# Fitting a minibinder to a YCII-related domain

A lone tryptophan sits on a strand at the binding site of this target, a bacterial YCII-related domain-containing protein. The binder is a helical miniprotein of 71 residues. All structures and changes in binding here are computed, not measured.

Target: MKYYVCKLTGPRPTFPQDMTPQEAAVMQAHVAYCGELLQAGKALIFGPVADPAGVWGLGVLQLSDDADPQEIVANDPVTKANAGFTYQVTPMLRAATRESC

Starting design: GPSEEERELEREGRIARRALENLKYLAPDNPEVIRRYERLLSRFESSSDFREKRRLLREMRDIFLEHVPIF

Computed backbone of the complex, before any changes:
Amino acid sequence: MKYYVCKLTGPRPTFPQDMTPQEAAVMQAHVAYCGELLQAGKALIFGPVADPAGVWGLGVLQLSDDADPQEIVANDPVTKANAGFTYQVTPMLRAATRESC
Amino acid sequence: GPSEEERELEREGRIARRALENLKYLAPDNPEVIRRYERLLSRFESSSDFREKRRLLREMRDIFLEHVPIF
């Protein structure tokens, strides 16, 4: 198993409170996609981080050794929308998880 | 005209009202949360106390971020 930290950043500092209808729909689809990854065991945790510098989305992927994390990101509705969101994907050097996380 | 602080609070108030619309759209099954937010926004719009207005903005932001399914 390999693990990856994902950071999803919104399109502007006033996001998410001032979401447009399009952005809200993109977030709804993104949250549903994250739920699918959790159910499939491909992700361990998703959620917004209350950073004083602005809210951002944390994701931790748990993938098989032959899987490509960039494919996971590319299939996310938030990436497909091309609406000014930024994904950063960084491999973890090690992960300590519980066996059934 | 209005001070810079007044203009800033006005801008933040417009964002808070938009956040209410988003809360209704993304979390419609939480009517008590929506009503609580609406009460805070009404108090914000009727207040002339800048310290109270800033406190109300923080409370509304926290409610929004706690209840809206995003990221």

## A19G and I70V

Binder Ala19, in helix 1, touches target Gln17 and shares a backbone hydrogen bond with it. Ile70, in the binder's tail loop, rests against target Pro16, Met19 and Met27. How do A19G and I70V affect the bound state?

Prediction: It is stabilised, and this mutant becomes the current lead.

Gly19 only grazes target Gln17, which now hydrogen-bonds to binder Tyr37. Val70 keeps isoleucine's nonpolar partners with less bulk. Neither substitution can be credited alone.

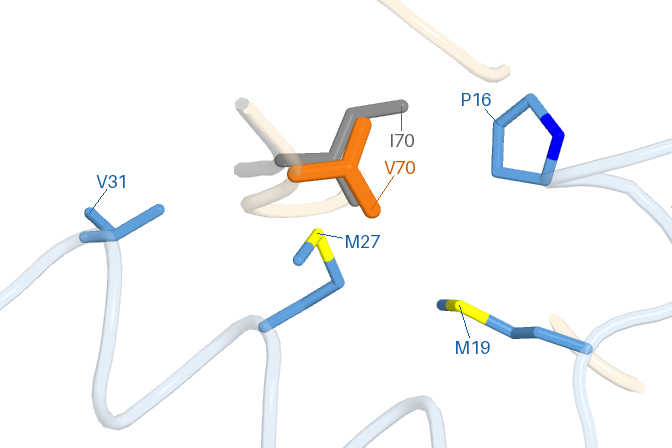
I70V beside target Pro16, Met19 and Met27, with the old side chain gray, the new orange and target residues blue. Throughout, dashed lines are the polar contacts of just the one model drawn; only those that persist from model to model count as bonds in the text.

## D62V and V70L

Binder Asp62, in helix 3, brushes target Ala50, while binder Val70 covers the proline and methionine patch. Do D62V and V70L leave binding unchanged?

Prediction: No, binding goes down.

Val62 makes no lasting contact. Leu70 keeps the patch, but binder Phe71 loses its backbone hydrogen bond to target His30. Leucine's different branching may displace the tail.

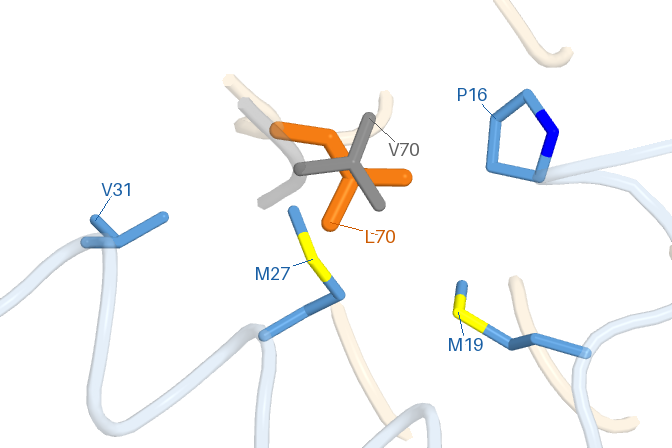
V70L beside target Pro16, Met19 and Met27.

## L65W and F71M

Binder Leu65, in helix 3, touches target Pro16 and Val55. The binder's terminal Phe71 nestles among target Leu8, Phe15, Pro48, Val55, Trp56 and Gly57. Which binds more strongly, L65W with F71M or the current lead?

Prediction: The current lead does.

Trp65 adds target Pro48. Met71 trades target Pro48, Val55 and His30 for Thr9 and Gly10. A flexible chain may fill this pocket less well than a ring, though tryptophan's bulk could also matter.

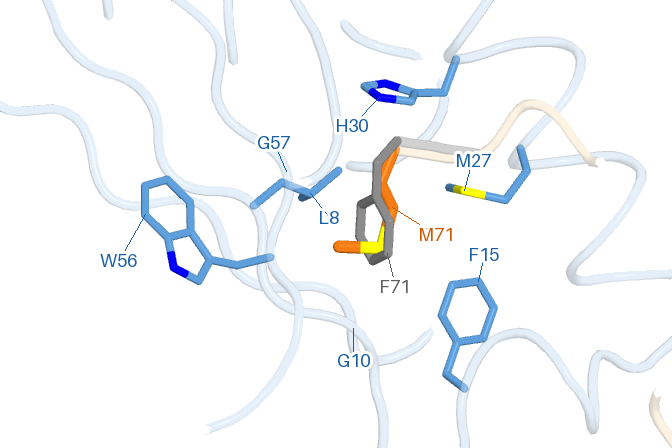
F71M among target Leu8, Phe15 and Trp56.

## P69Y and F71I

In the binder's tail, Pro69 contacts target Val31 and Phe71 fills its pocket. Do P69Y and F71I cost any binding?

Prediction: Yes, some binding is lost.

Tyr69 scarcely reaches target Val31, and Ile71 loses target Val55. Giving up proline's rigidity, phenylalanine's broad face or both may be responsible.

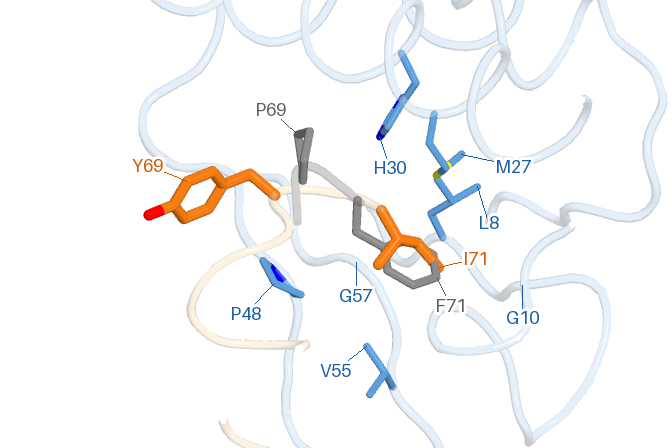
F71I and P69Y near target Leu8, Pro48 and Val55.

## F64I and L65V

On binder helix 3, Phe64 meets target Pro16 and Gln17, and Leu65 meets target Pro16 and Val55. Do F64I and L65V make a better binder?

Prediction: No, a poorer one.

Val65 adds target Pro48, but binder Ile64 and Arg61 lose target Gln17. Smaller, beta-branched residues may cover this surface less well and suit a helix less.

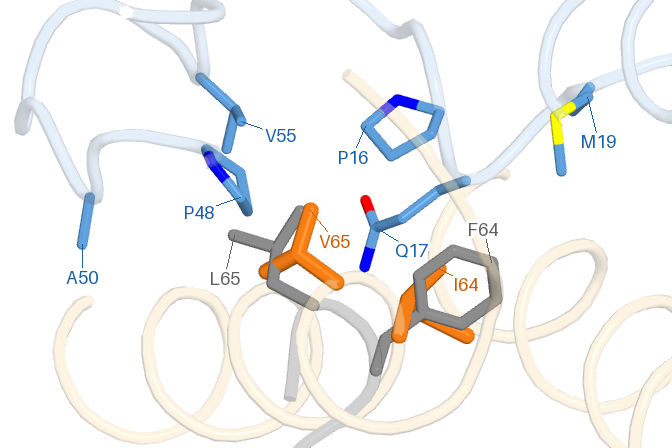
F64I and L65V near target Pro16, Gln17 and Val55.

## V70K

Binder Val70 lies against target Pro16, Met19 and Met27. Would V70K be a stronger or weaker candidate?

Prediction: Far weaker, it seems.

Lys70 merely skims target Met27, Val31 and Pro48. Burying a charge is costly, which probably keeps lysine off the nonpolar patch.

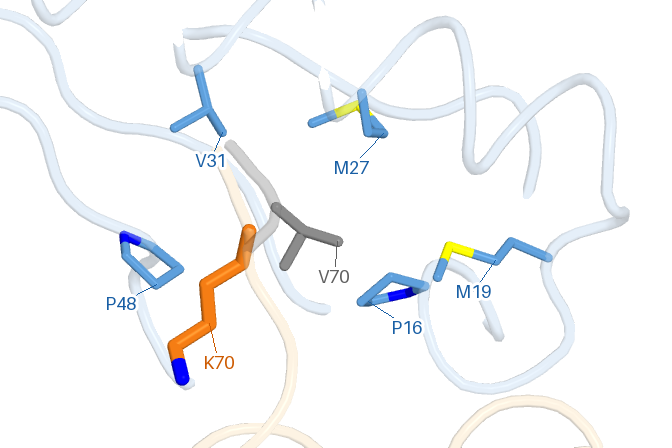
V70K near target Pro16, Met19 and Met27.

## R18H and D62S

Binder Arg18, in helix 1, leans on target Asp18, and binder Asp62 grazes target Ala50. What do R18H and D62S do to the bound state?

Prediction: It is essentially unaltered, and the current lead stays.

His18 still meets target Asp18, while Ser62 has no steady partner. Neither original charge appears essential.

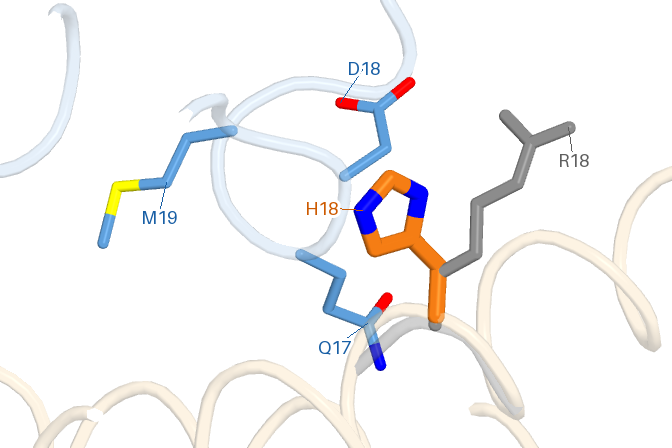
R18H beside target Gln17, Asp18 and Met19.

## P69M and V70D

Binder Pro69 touches target Val31, and binder Val70 occupies the nonpolar patch. Is binding unchanged by P69M and V70D?

Prediction: No, it falls.

Met69 meets target Pro48 instead, Asp70 loses steady contact, and helix 1 contacts rearrange. Like lysine, aspartate probably prefers water to this patch.

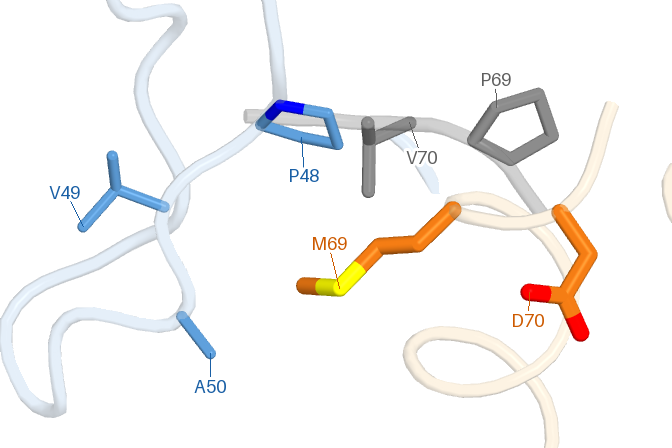
V70D and P69M near target Pro48, Val49 and Ala50, with the old binder laid onto the new pose.

## A16D

Binder Ala16, in helix 1, lightly touches target Gln17. Which binds more strongly, A16D or the current lead?

Prediction: The current lead, by far.

Asp16 remains at the fringe of target Gln17, but binder Tyr37 loses its hydrogen bond there, and binder Ile15 leaves target Asp18. A larger, charged group may disturb its neighbours.

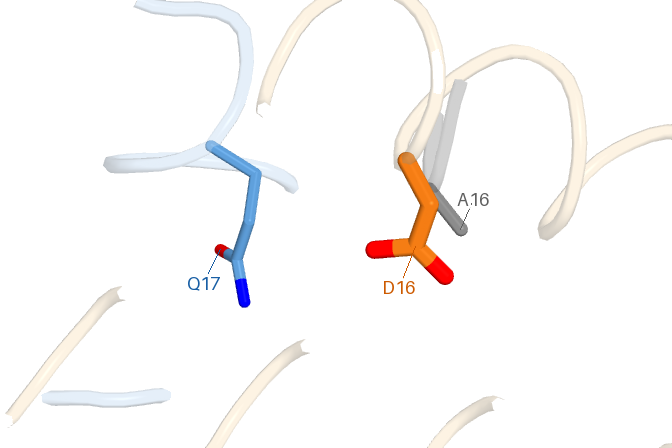
A16D beside target Gln17.

## N22Y and V68M

Binder Asn22, in helix 1, hydrogen-bonds to the backbone of target Gln17 and Met19. The binder's loop residue Val68 grazes that methionine. Do N22Y and V68M cost anything?

Prediction: Yes, binding drops.

Both new side chains press against target Met19. Tyr22 bonds to the backbone of target Met19 and Thr20 and touches target Ala24, which binder Leu26 loses. Other helix 1 contacts also disappear, suggesting that the ring nudges the helix.

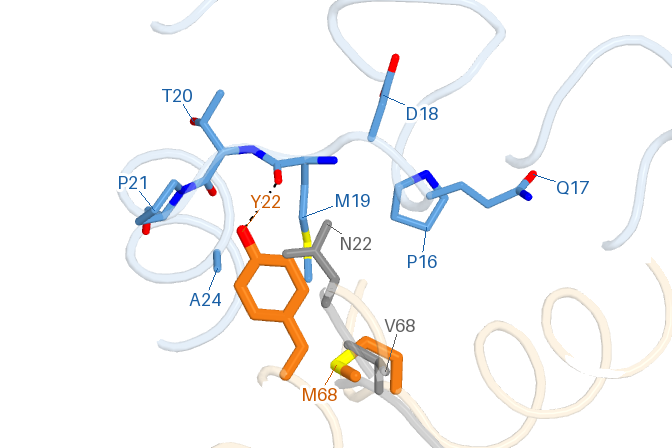
N22Y and V68M near target Gln17, Met19 and Thr20.

## R61M

Binder Arg61, in helix 3, lies along target Gln17 and Val55. Is R61M a better binder than the current lead?

Prediction: No, they are on par, so arginine stays.

Met61 keeps both partners, suggesting that a long side chain serves here with or without charge.

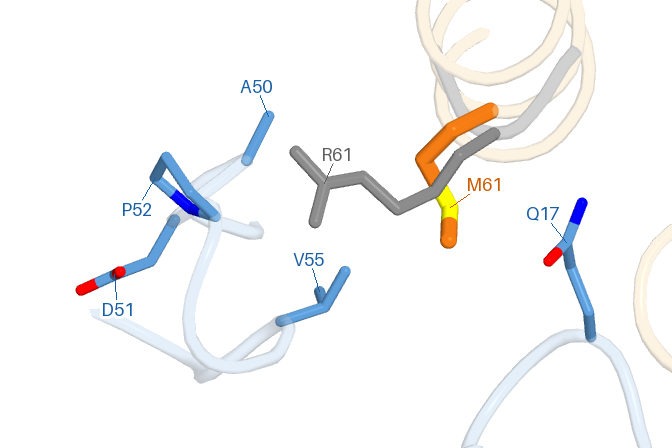
R61M beside target Gln17 and Val55.

## R18Y and F71I

Binder Arg18 contacts target Asp18, and binder Phe71 sits in the pocket by target Trp56. Would R18Y with F71I be stronger or weaker?

Prediction: Much weaker, it seems.

Tyr18 retains target Asp18, but Ile71 loses target Leu8, Phe15 and Val55. Both mutants containing F71I fare poorly, suggesting an underfilled pocket, although neither isolates that substitution.

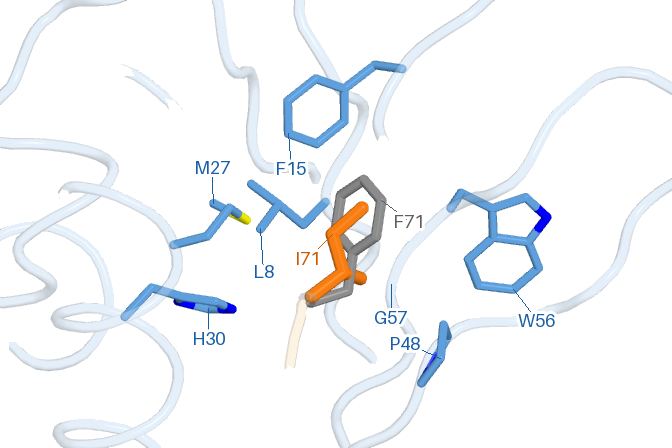
F71I among target Leu8, Phe15 and Trp56.

## L26Y

Binder Leu26, in helix 1, rests on target Ala24. How would you characterise the impact of L26Y on the bound state?

Prediction: It is stabilised, and this mutant becomes the current lead.

Tyr26 spans target Met19 as well as Ala24. Its broader ring probably buries more nonpolar surface.

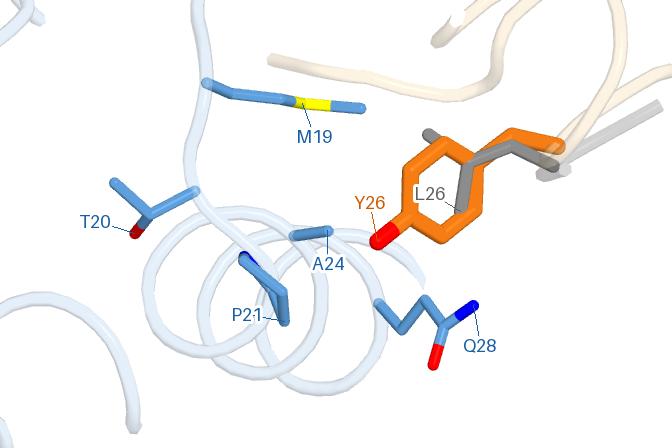
L26Y beside target Met19, Pro21 and Ala24.

## I15T

Binder Ile15, in helix 1, touches target Thr14 and Asp18. Does I15T leave binding unchanged?

Prediction: Yes, roughly, and isoleucine stays.

Thr15 keeps target Thr14 and swaps target Asp18 for Gln17. This polar edge seems to accept either side chain.

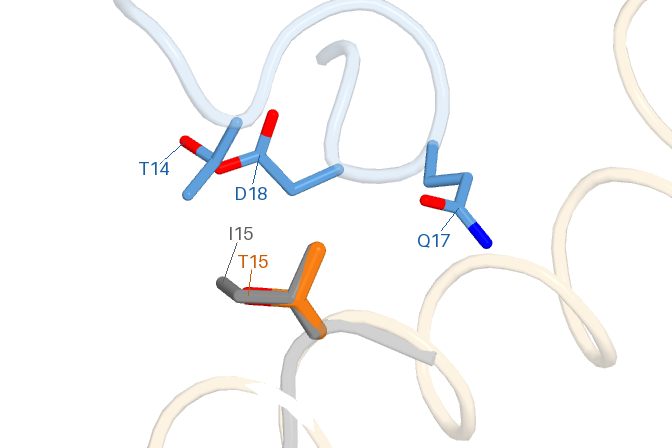
I15T beside target Thr14, Gln17 and Asp18.

## S42A

Binder Ser42, in helix 2, makes no persistent contact with the target. How does S42A rank against the current lead?

Prediction: They look equivalent, and serine is retained.

Ala42 also sits away from the target, which probably explains the tie.

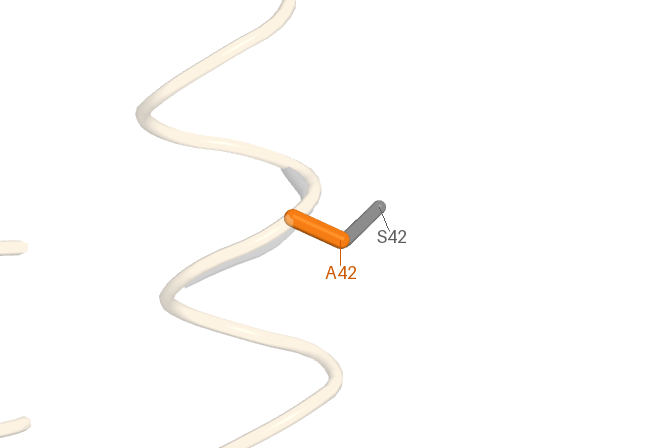
S42A, with no target residue close enough to draw.

## D62I

Binder Asp62 only just reaches target Ala50. Does D62I cost any binding?

Prediction: No, binding holds, though the substitution is not carried forward.

Ile62 has no regular partner. Binder Arg61 gains hydrogen bonds to target Gln17 and the backbone of target Phe15 but leaves target Val55, while binder Leu65 leaves target Pro48. These changes may cancel.

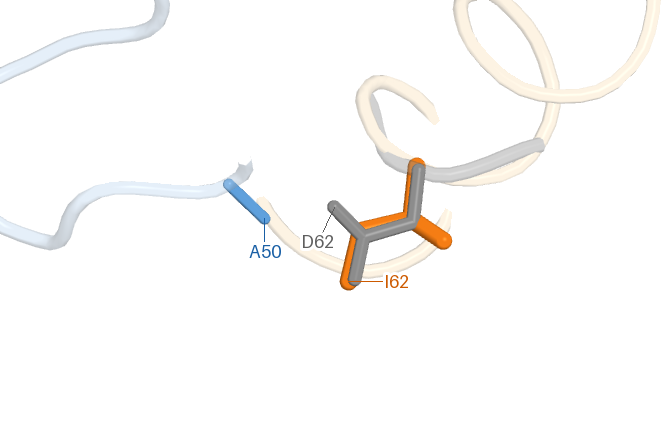
D62I near target Ala50.

## K24R

Binder Lys24, in helix 1, does not consistently touch the target. Does K24R make a better binder?

Prediction: No, the two are on par, and lysine stays.

Arg24 keeps the charge and likewise finds no partner, so the interface probably changes little.

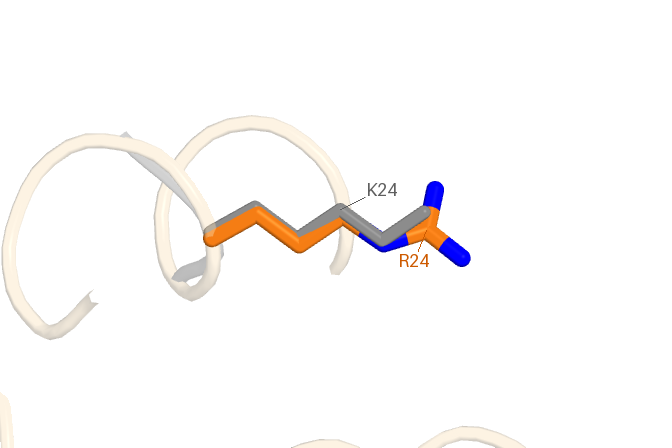
K24R, with no target residue near enough to show.

## What this target wants

The best design carries A19G, L26Y and I70V. It is predicted to bind far better than the start, with a confidently modelled interface.

Final design: GPSEEERELEREGRIARRGLENLKYYAPDNPEVIRRYERLLSRFESSSDFREKRRLLREMRDIFLEHVPVF

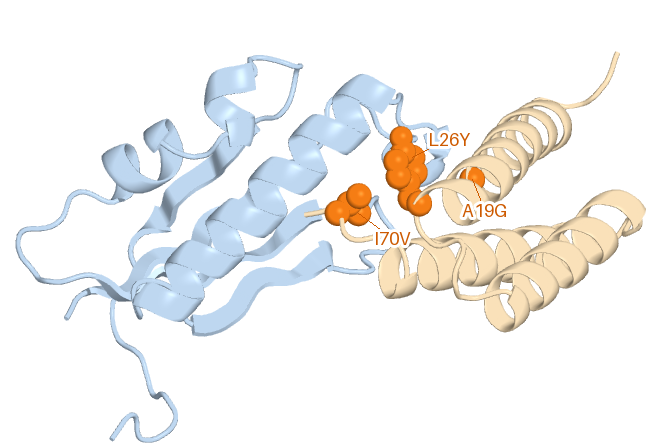
The final complex, with the target pale blue, the binder pale orange and the side chains changed by A19G, L26Y and I70V as orange spheres.

The predictions favor a nonpolar binder tail: compact Val70 on target Pro16, Met19 and Met27, and aromatic Phe71 beside target Phe15 and Trp56, its backbone bonded to target His30. On the binder's helices, they favor Tyr26 across target Met19 and Ala24, Asn22 bonding to the target backbone, Tyr37 bonding to target Gln17, and bulky, nonpolar Phe64 and Leu65 around target Pro16. The preferences at binder positions 19, 22, 64, 65 and 71 rest on paired substitutions, and Tyr37 is never varied.

Binder positions 15, 24, 42, 61 and 62 look tolerant, and 18 accepts histidine. The predictions argue against replacing the ring at 71 or shrinking 64 and 65 together, and most clearly against aspartate in place of the small Ala16 or a charge at 70.